# Designing a minibinder against PaaI

The target is the phenylacetic acid degradation protein PaaI from Pseudomonadota.

Target sequence: MYAADACSRSLGIEVLEVRPGYARARMPVRGDFLNGHQICHGGLVFTLADSTFAFACNSYNINTVAAGCSIEFLRPVAGGDVLTAEATEQTLNGRHGIYDIRVTNRAGETVAMFRGKSTQIKGTVIPVDR

Starting binder sequence: SLEEVREEIKSLLREVTSPKQRKMLRKALRSVERYIEEDEAGEMSEEEREYRIQMLIVLLMVIKYRDKQYEAEQAAQ

The predicted pose of the binder on its target:
């Protein structure tokens, strides 16, 4: 299961809004996120996008796994910025979903675009009693 | 924390009016109470605890959204 877990928590990723097939999350860019060029590591931008993707696809309380993803890094991210990721379901066909995640900086500029492919599997995210 | 999530669920049960969402809240409450027992028994890793808390928060946000839609539909009748 490719899910936002301890990694998301330790990075300070905050869920702002979740609706069926939609999620919005935020991550402040701390100084320890920066590489030697004072730019946020691309892997951390990816982690924000991937976490937000997981929130959106698991919003139906059906266990869902990532089947694949791609990311385009469009703009460098400076320390002290705040990144916002917005996940929007493009399709959910049977158990297969496609989600687009746009990552924007504090100025509203797009810094990354992420596409996730999801597959719903057996069970619920929050198991309820038998 | 799991205890904070439990209190949020109890608070929502006092506010939420949709029967379907109230049913989901009661199910979520039973799950979080079970999680707390597992945590106190040392049966839950830190990673597992954080994942469950995060997913509960996600689920509660969906419940609130759906109840808001239900209330809007009731007001329009």
């Amino acid at each position: 299961m490719y899910a936002a877990d301890a990694c998301s928590r330790s990075l300070g990723i905050e869920v702002l809004e979740v609706r069926p097939g939609y999620a919005r999350a935020r991550m402040p860019v701390r100084g320890d996120f920066l590489n030697g060029h004072q730019i946020c590591h691309g892997g951390l931008v990816f982690t924000l996008a991937d976490s937000t993707f997981a929130f959106a696809c698991n919003s139906y309380n059906i266990n869902t796994v990532a089947a694949g993803c791609s990311i385009e890094f469009l703009r460098p991210v400076a320390g002290g910025d705040v990144l916002t990721a917005e996940a929007t379901e493009q399709t959910l066909n049977g158990r297969h979903g496609i989600y687009d995640i746009r990552v924007t900086n504090r100025a509203g500029e797009t810094v990354a675009m992420f596409r996730g492919k999801s597959t719903q599997i057996k069970g619920t995210v929050i198991p309820v009693d038998r | 924390s799991l205890e904070e999530v439990r209190e949020e669920i109890k608070s929502l049960l006092r506010e939420v009016t949709s029967p379907k969402q109230r049913k989901m809240l009661r199910k979520a409450l039973r799950s979080v109470e079970r999680y707390i027992e597992e945590d106190e028994a040392g049966e839950m890793s830190e990673e597992e605890r954080e994942y469950r808390i995060q997913m509960l928060i996600v689920l509660l946000m969906v419940i609130k959204y759906r109840d808001k839609q239900y209330e809007a539909e009731q007001a329009a009748q």

All structures and effects on binding here are computational predictions, not measurements.

## M to R at position 61

Changing the binder's M to R at position 61 is predicted to weaken binding. M61, on helix 3, lies across the target strand formed by V15, L16, E17 and V18. Arginine hydrogen-bonds to the backbone of V15 but keeps only the packing against V18, and the new bond probably does not repay that loss. The starting design remains the incumbent.

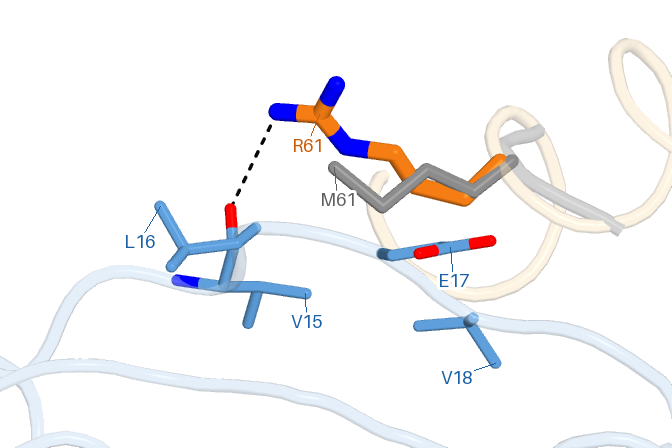
M to R at position 61 beside target V15 to V18, with the old side chain gray, the new one orange and target residues blue. These views use one predicted model apiece and draw its polar contacts as dashes; only those that persist from model to model count as bonds in the text.

## E to F at position 47, L to Y at 56, M to Y at 61, R to T at 66

With these four changes on helix 3, predicted binding is greatly reduced. In the incumbent, L56 rests on target I126 and M61 on the target strand, while E47 and R66 only graze the target. The variant cannot be placed reliably on PaaI, so no new contacts explain the loss and no single change can be blamed.

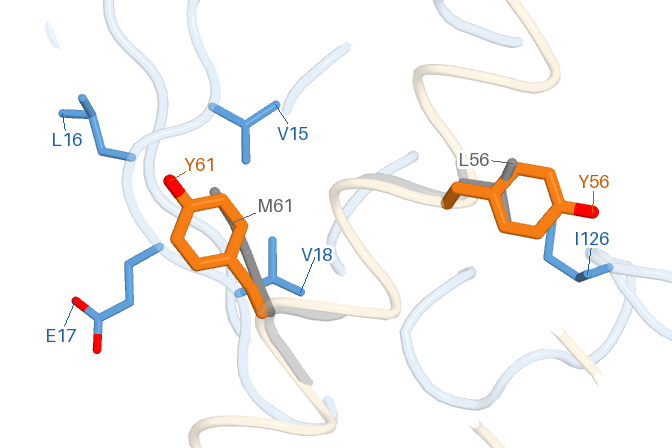
M to Y at position 61 and L to Y at 56, overlaid on the incumbent's pose beside target V15 to V18 and I126.

## Q to E at position 54

Q to E at position 54 is predicted to be harmless but brings no gain, so the incumbent stays. Both side chains reach from helix 3 to target F55. They are similar in size and shape, and the added charge seems to matter little.

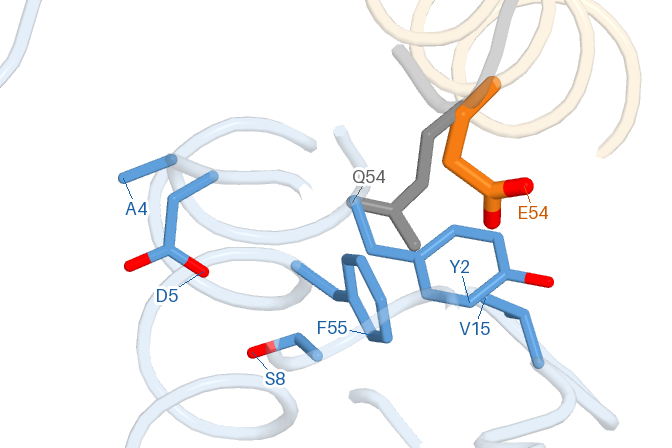
Q to E at position 54, with target residues including D5, S8 and F55.

## Y to R at position 35, E to R at 47, Q to R at 54, R to M at 66

This combination underperforms the incumbent in silico. On helix 3, R54 keeps the contact with target F55 and adds a salt bridge to D5, M66 settles on target P20, and R47 finds no lasting partner. R35, on helix 2, only brushes target P127 and R130.

The binder also shifts, bringing its A28 onto target I126 and costing its E50 the packing against target R9. The shift may outweigh the new contacts, but the cause cannot be traced to one change.

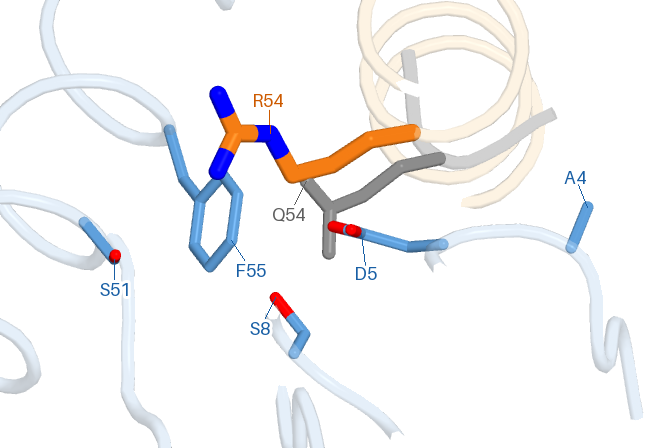
Q to R at position 54, with target residues including D5 and F55.

## Q to M at position 54

Computed binding goes up with Q to M at position 54, and this variant becomes the incumbent. Methionine meets target F55 as glutamine does, but a flexible nonpolar side chain plausibly suits the aromatic ring better than a polar one. Binder M55 also gains contact with target N58, although that contact appears in unimproved variants too.

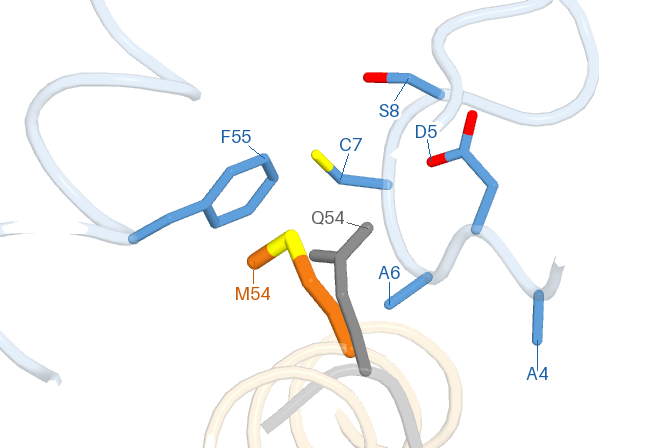
Q to M at position 54, with target A4 to S8 and F55.

## V to Y at position 62

V to Y at position 62 is predicted to be very harmful. V62, on helix 3, nestles among target V18, R19, P20 and S59, whereas the tyrosine variant has no dependable bound arrangement. The ring is probably too large for a site that fits valine.

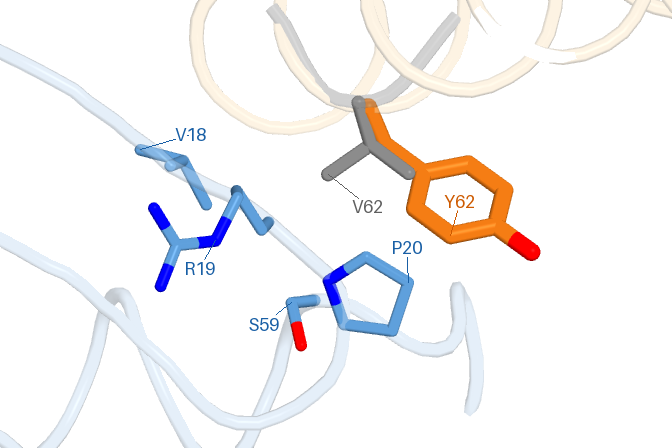
V to Y at position 62, overlaid on the incumbent's pose among target V18, R19, P20 and S59.

## E to H at position 4, R to K at 34, E to H at 50, I to F at 57

Together these changes reduce predicted binding. Positions 4 (helix 1) and 34 (helix 2) have no stable target contact in either the incumbent or the variant. On helix 3, H50 keeps the contact with target A6 and adds R9, while F57 reaches target Y2. The added packing leaves the decline unexplained.

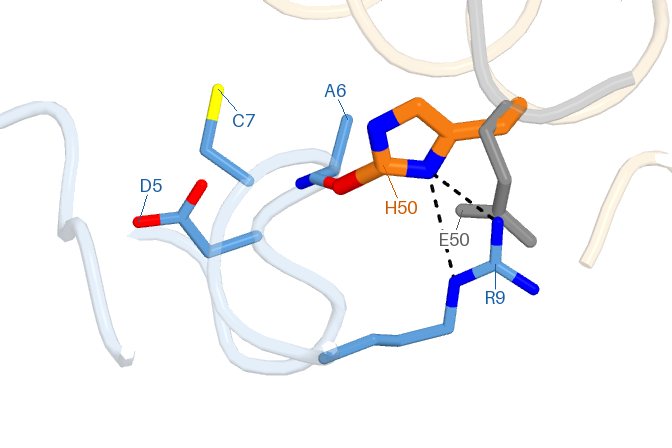
E to H at position 50, with target D5, A6, C7 and R9.

## V to F at position 5, R to K at 34, Y to I at 51, I to V at 57

Computed binding goes down for this set. None of the replaced residues holds the target steadily in the incumbent, and among the new ones only V57 skims it, at A3. Yet the binder moves: its V58 trades target V18 for S59, its L59 leaves target S59 and N61, and its E50 meets target D5. The changes may act indirectly, by altering how helix 3 is seated.

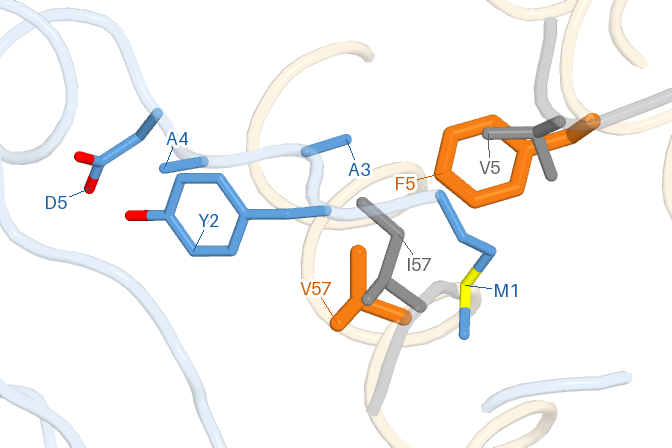
I to V at position 57 and V to F at 5, with target M1 to D5.

## Y to R at position 51

The variant with Y to R at position 51 underperforms in silico. Y51, on helix 3, has no persistent target contact in the incumbent. Arginine comes just within reach of target D5 without forming a salt bridge, and binder M54 picks up target A4. These small differences offer no clear reason for the drop.

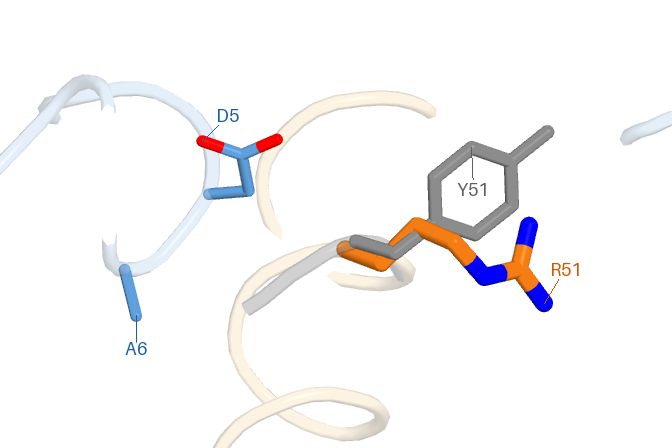
Y to R at position 51, near target D5 and A6.

## S to D at position 1, E to Q at 4, V to A at 62, Y to Q at 65

These changes are predicted to weaken binding sharply, and no trustworthy pose emerges. In the incumbent, S1 and E4 make no lasting target contact, while on helix 3 V62 sits among target V18, R19, P20 and S59 and Y65 covers R19 and P20. Losing that packing is the likeliest cause, though neither change is tested alone.

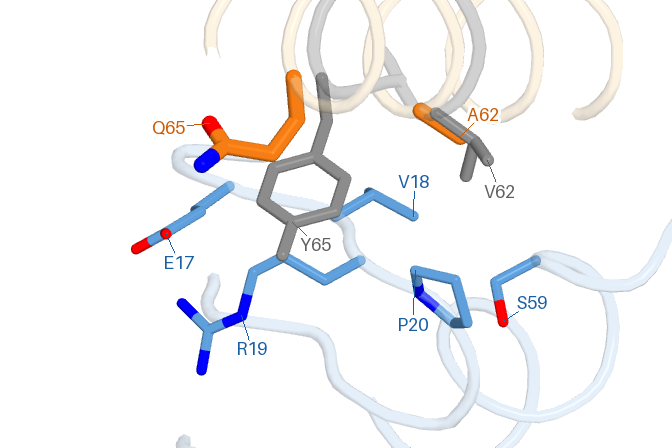
V to A at position 62 and Y to Q at 65, with target E17 to P20 and S59.

## R to Y at position 30

Predicted binding is essentially unchanged by R to Y at position 30. R30, on helix 2, has no firm partner in the incumbent, and tyrosine only grazes target R130, so little appears to be gained or lost. R30 stays.

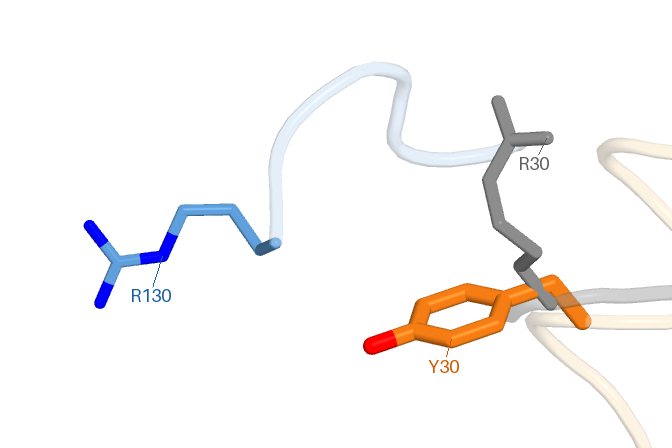
R to Y at position 30, near target R130.

## I to M at position 53

I to M at position 53 is predicted to be neutral and is not kept. Although the position is on helix 3, neither side chain engages the target consistently in these models.

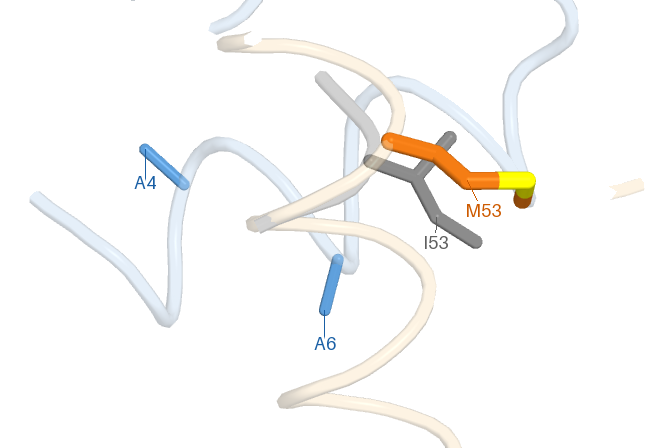
I to M at position 53, near target A4 and A6.

## E to P at position 4

E to P at position 4 is predicted to be helpful, and P4 joins M54 in the new incumbent. Neither glutamate nor proline holds the target, and the only added contact is between binder E47 and target A3. Proline is often tolerated at the start of a helix and might subtly adjust helix 1, but the contacts do not establish a cause.

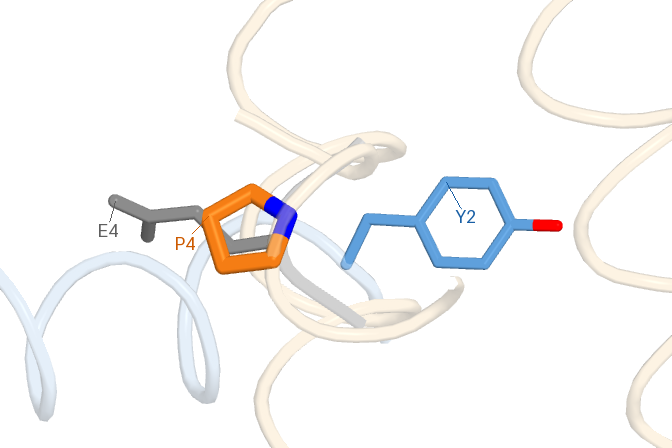
E to P at position 4, with target Y2.

## Y to W at position 65

Computed binding holds about level with Y to W at position 65, so Y65 remains. Either ring lies against target R19 and P20, suggesting that an aromatic face is enough here. The contact between binder E47 and target A3 disappears at no evident cost.

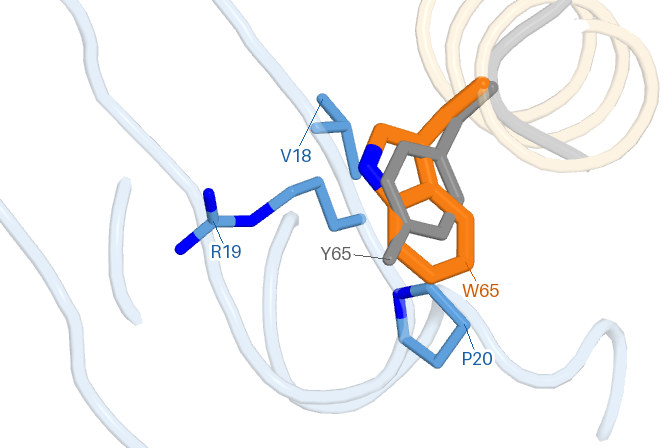
Y to W at position 65, with target V18, R19 and P20.

## S to A at position 31, L to F at 56, L to Y at 59, M to H at 61

This variant outperforms the incumbent in silico, and all four changes are carried forward. On helix 2, A31 exchanges serine's hydrogen bond to the backbone of target P127 for packing on that residue, and binder Y35 joins it. On helix 3, F56 stays on target I126, while Y59 keeps target N61 and I126, gives up S59 and V125, and reaches V128.

H61 retains target V15 and V18 but not L16 and E17. Binder I57 gains target V15, and binder V62 loses target R19 and P20. A better nonpolar fit around the target loop from I126 to V128 may outweigh the losses, but the credit belongs to the set.

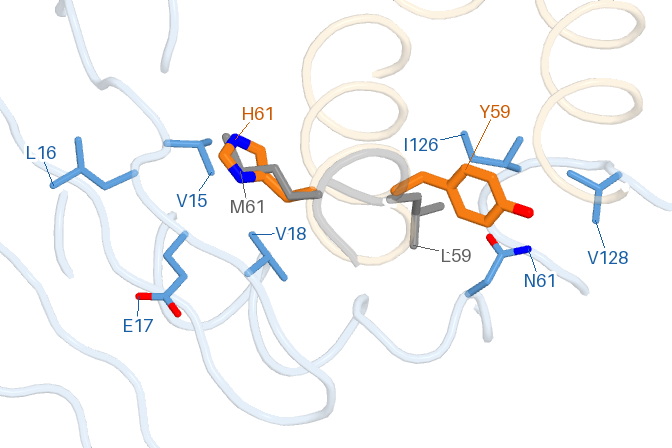
L to Y at position 59 and M to H at 61, with target V15 to V18, N61, I126 and V128.

## K to R at position 27

K to R at position 27 leaves predicted binding about the same, and K27 is retained. Both residues lean from helix 2 onto target V128, probably through the aliphatic stretch they have in common.

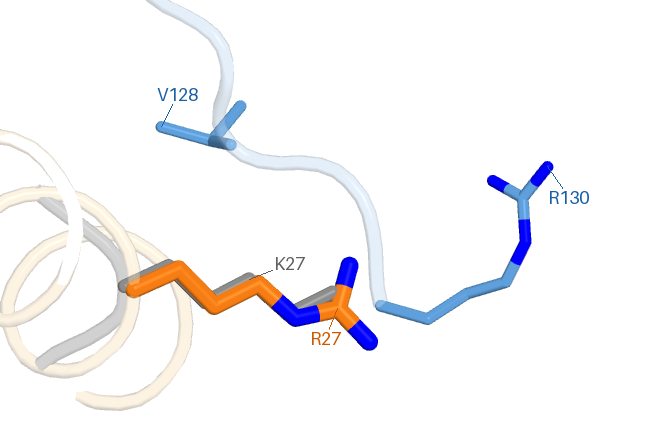
K to R at position 27, with target V128 and R130.

## M to Q at position 24, R to Y at 30, R to N at 34, H to R at 61

This group of changes is predicted to be harmful. Positions 24 and 30, on helix 2, have marginal contacts at most, before and after. Binder R34 hydrogen-bonds to the backbone of target P127 and lies against target R130 despite their like charges, and N34 loses both contacts.

R61 again swaps packing on target V15 for a backbone hydrogen bond while staying on V18. This echoes the earlier single change to arginine, although the loss at position 34 could also contribute.

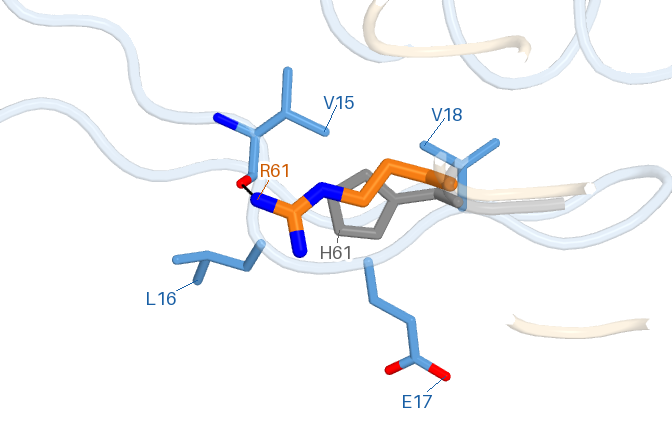
H to R at position 61, with target V15 to V18.

## The resulting design

The best design overall carries E to P at position 4, S to A at 31, Q to M at 54, L to F at 56, L to Y at 59 and M to H at 61. Its predicted binding is greatly improved over the start, and its interface is modelled with confidence.

Final binder sequence: SLEPVREEIKSLLREVTSPKQRKMLRKALRAVERYIEEDEAGEMSEEEREYRIMMFIVYLHVIKYRDKQYEAEQAAQ

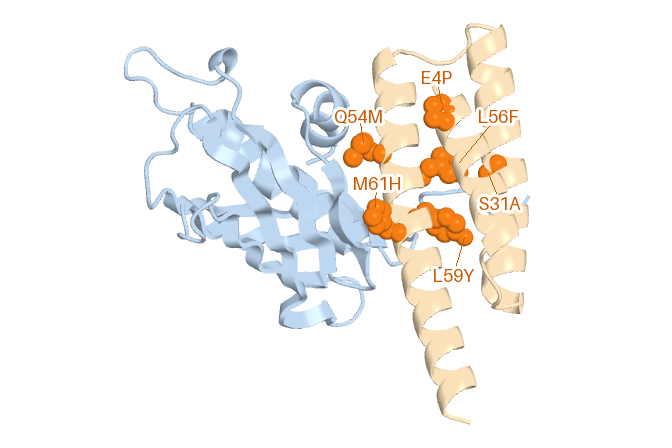
The final complex, with the target pale blue, the binder pale orange and side chains that differ from the start as orange spheres.

## What PaaI wants from a binder

The predictions favor a largely nonpolar face on binder helix 3. M54, M55 and V58 gather around target F55, with methionine preferred to glutamine or glutamate at 54. Along target V15 to P20, they favor I57, a side chain that packs well at 61 (histidine or methionine), compact valine at 62 and an aromatic ring at 65.

For the target loop from V125 to R130, the favored arrangement combines aromatic F56 and Y59 with small A31, supported by binder K27 and Y35. Binder R34 and R52 hydrogen-bond to the loop's backbone, and elsewhere binder E50 forms a salt bridge with target R9.

The predictions argue against a bulky ring at 62, trimming 62 and 65 together, and arginine at 51 or 61. A new hydrogen bond or salt bridge brings no predicted gain here in variants that also lose existing packing.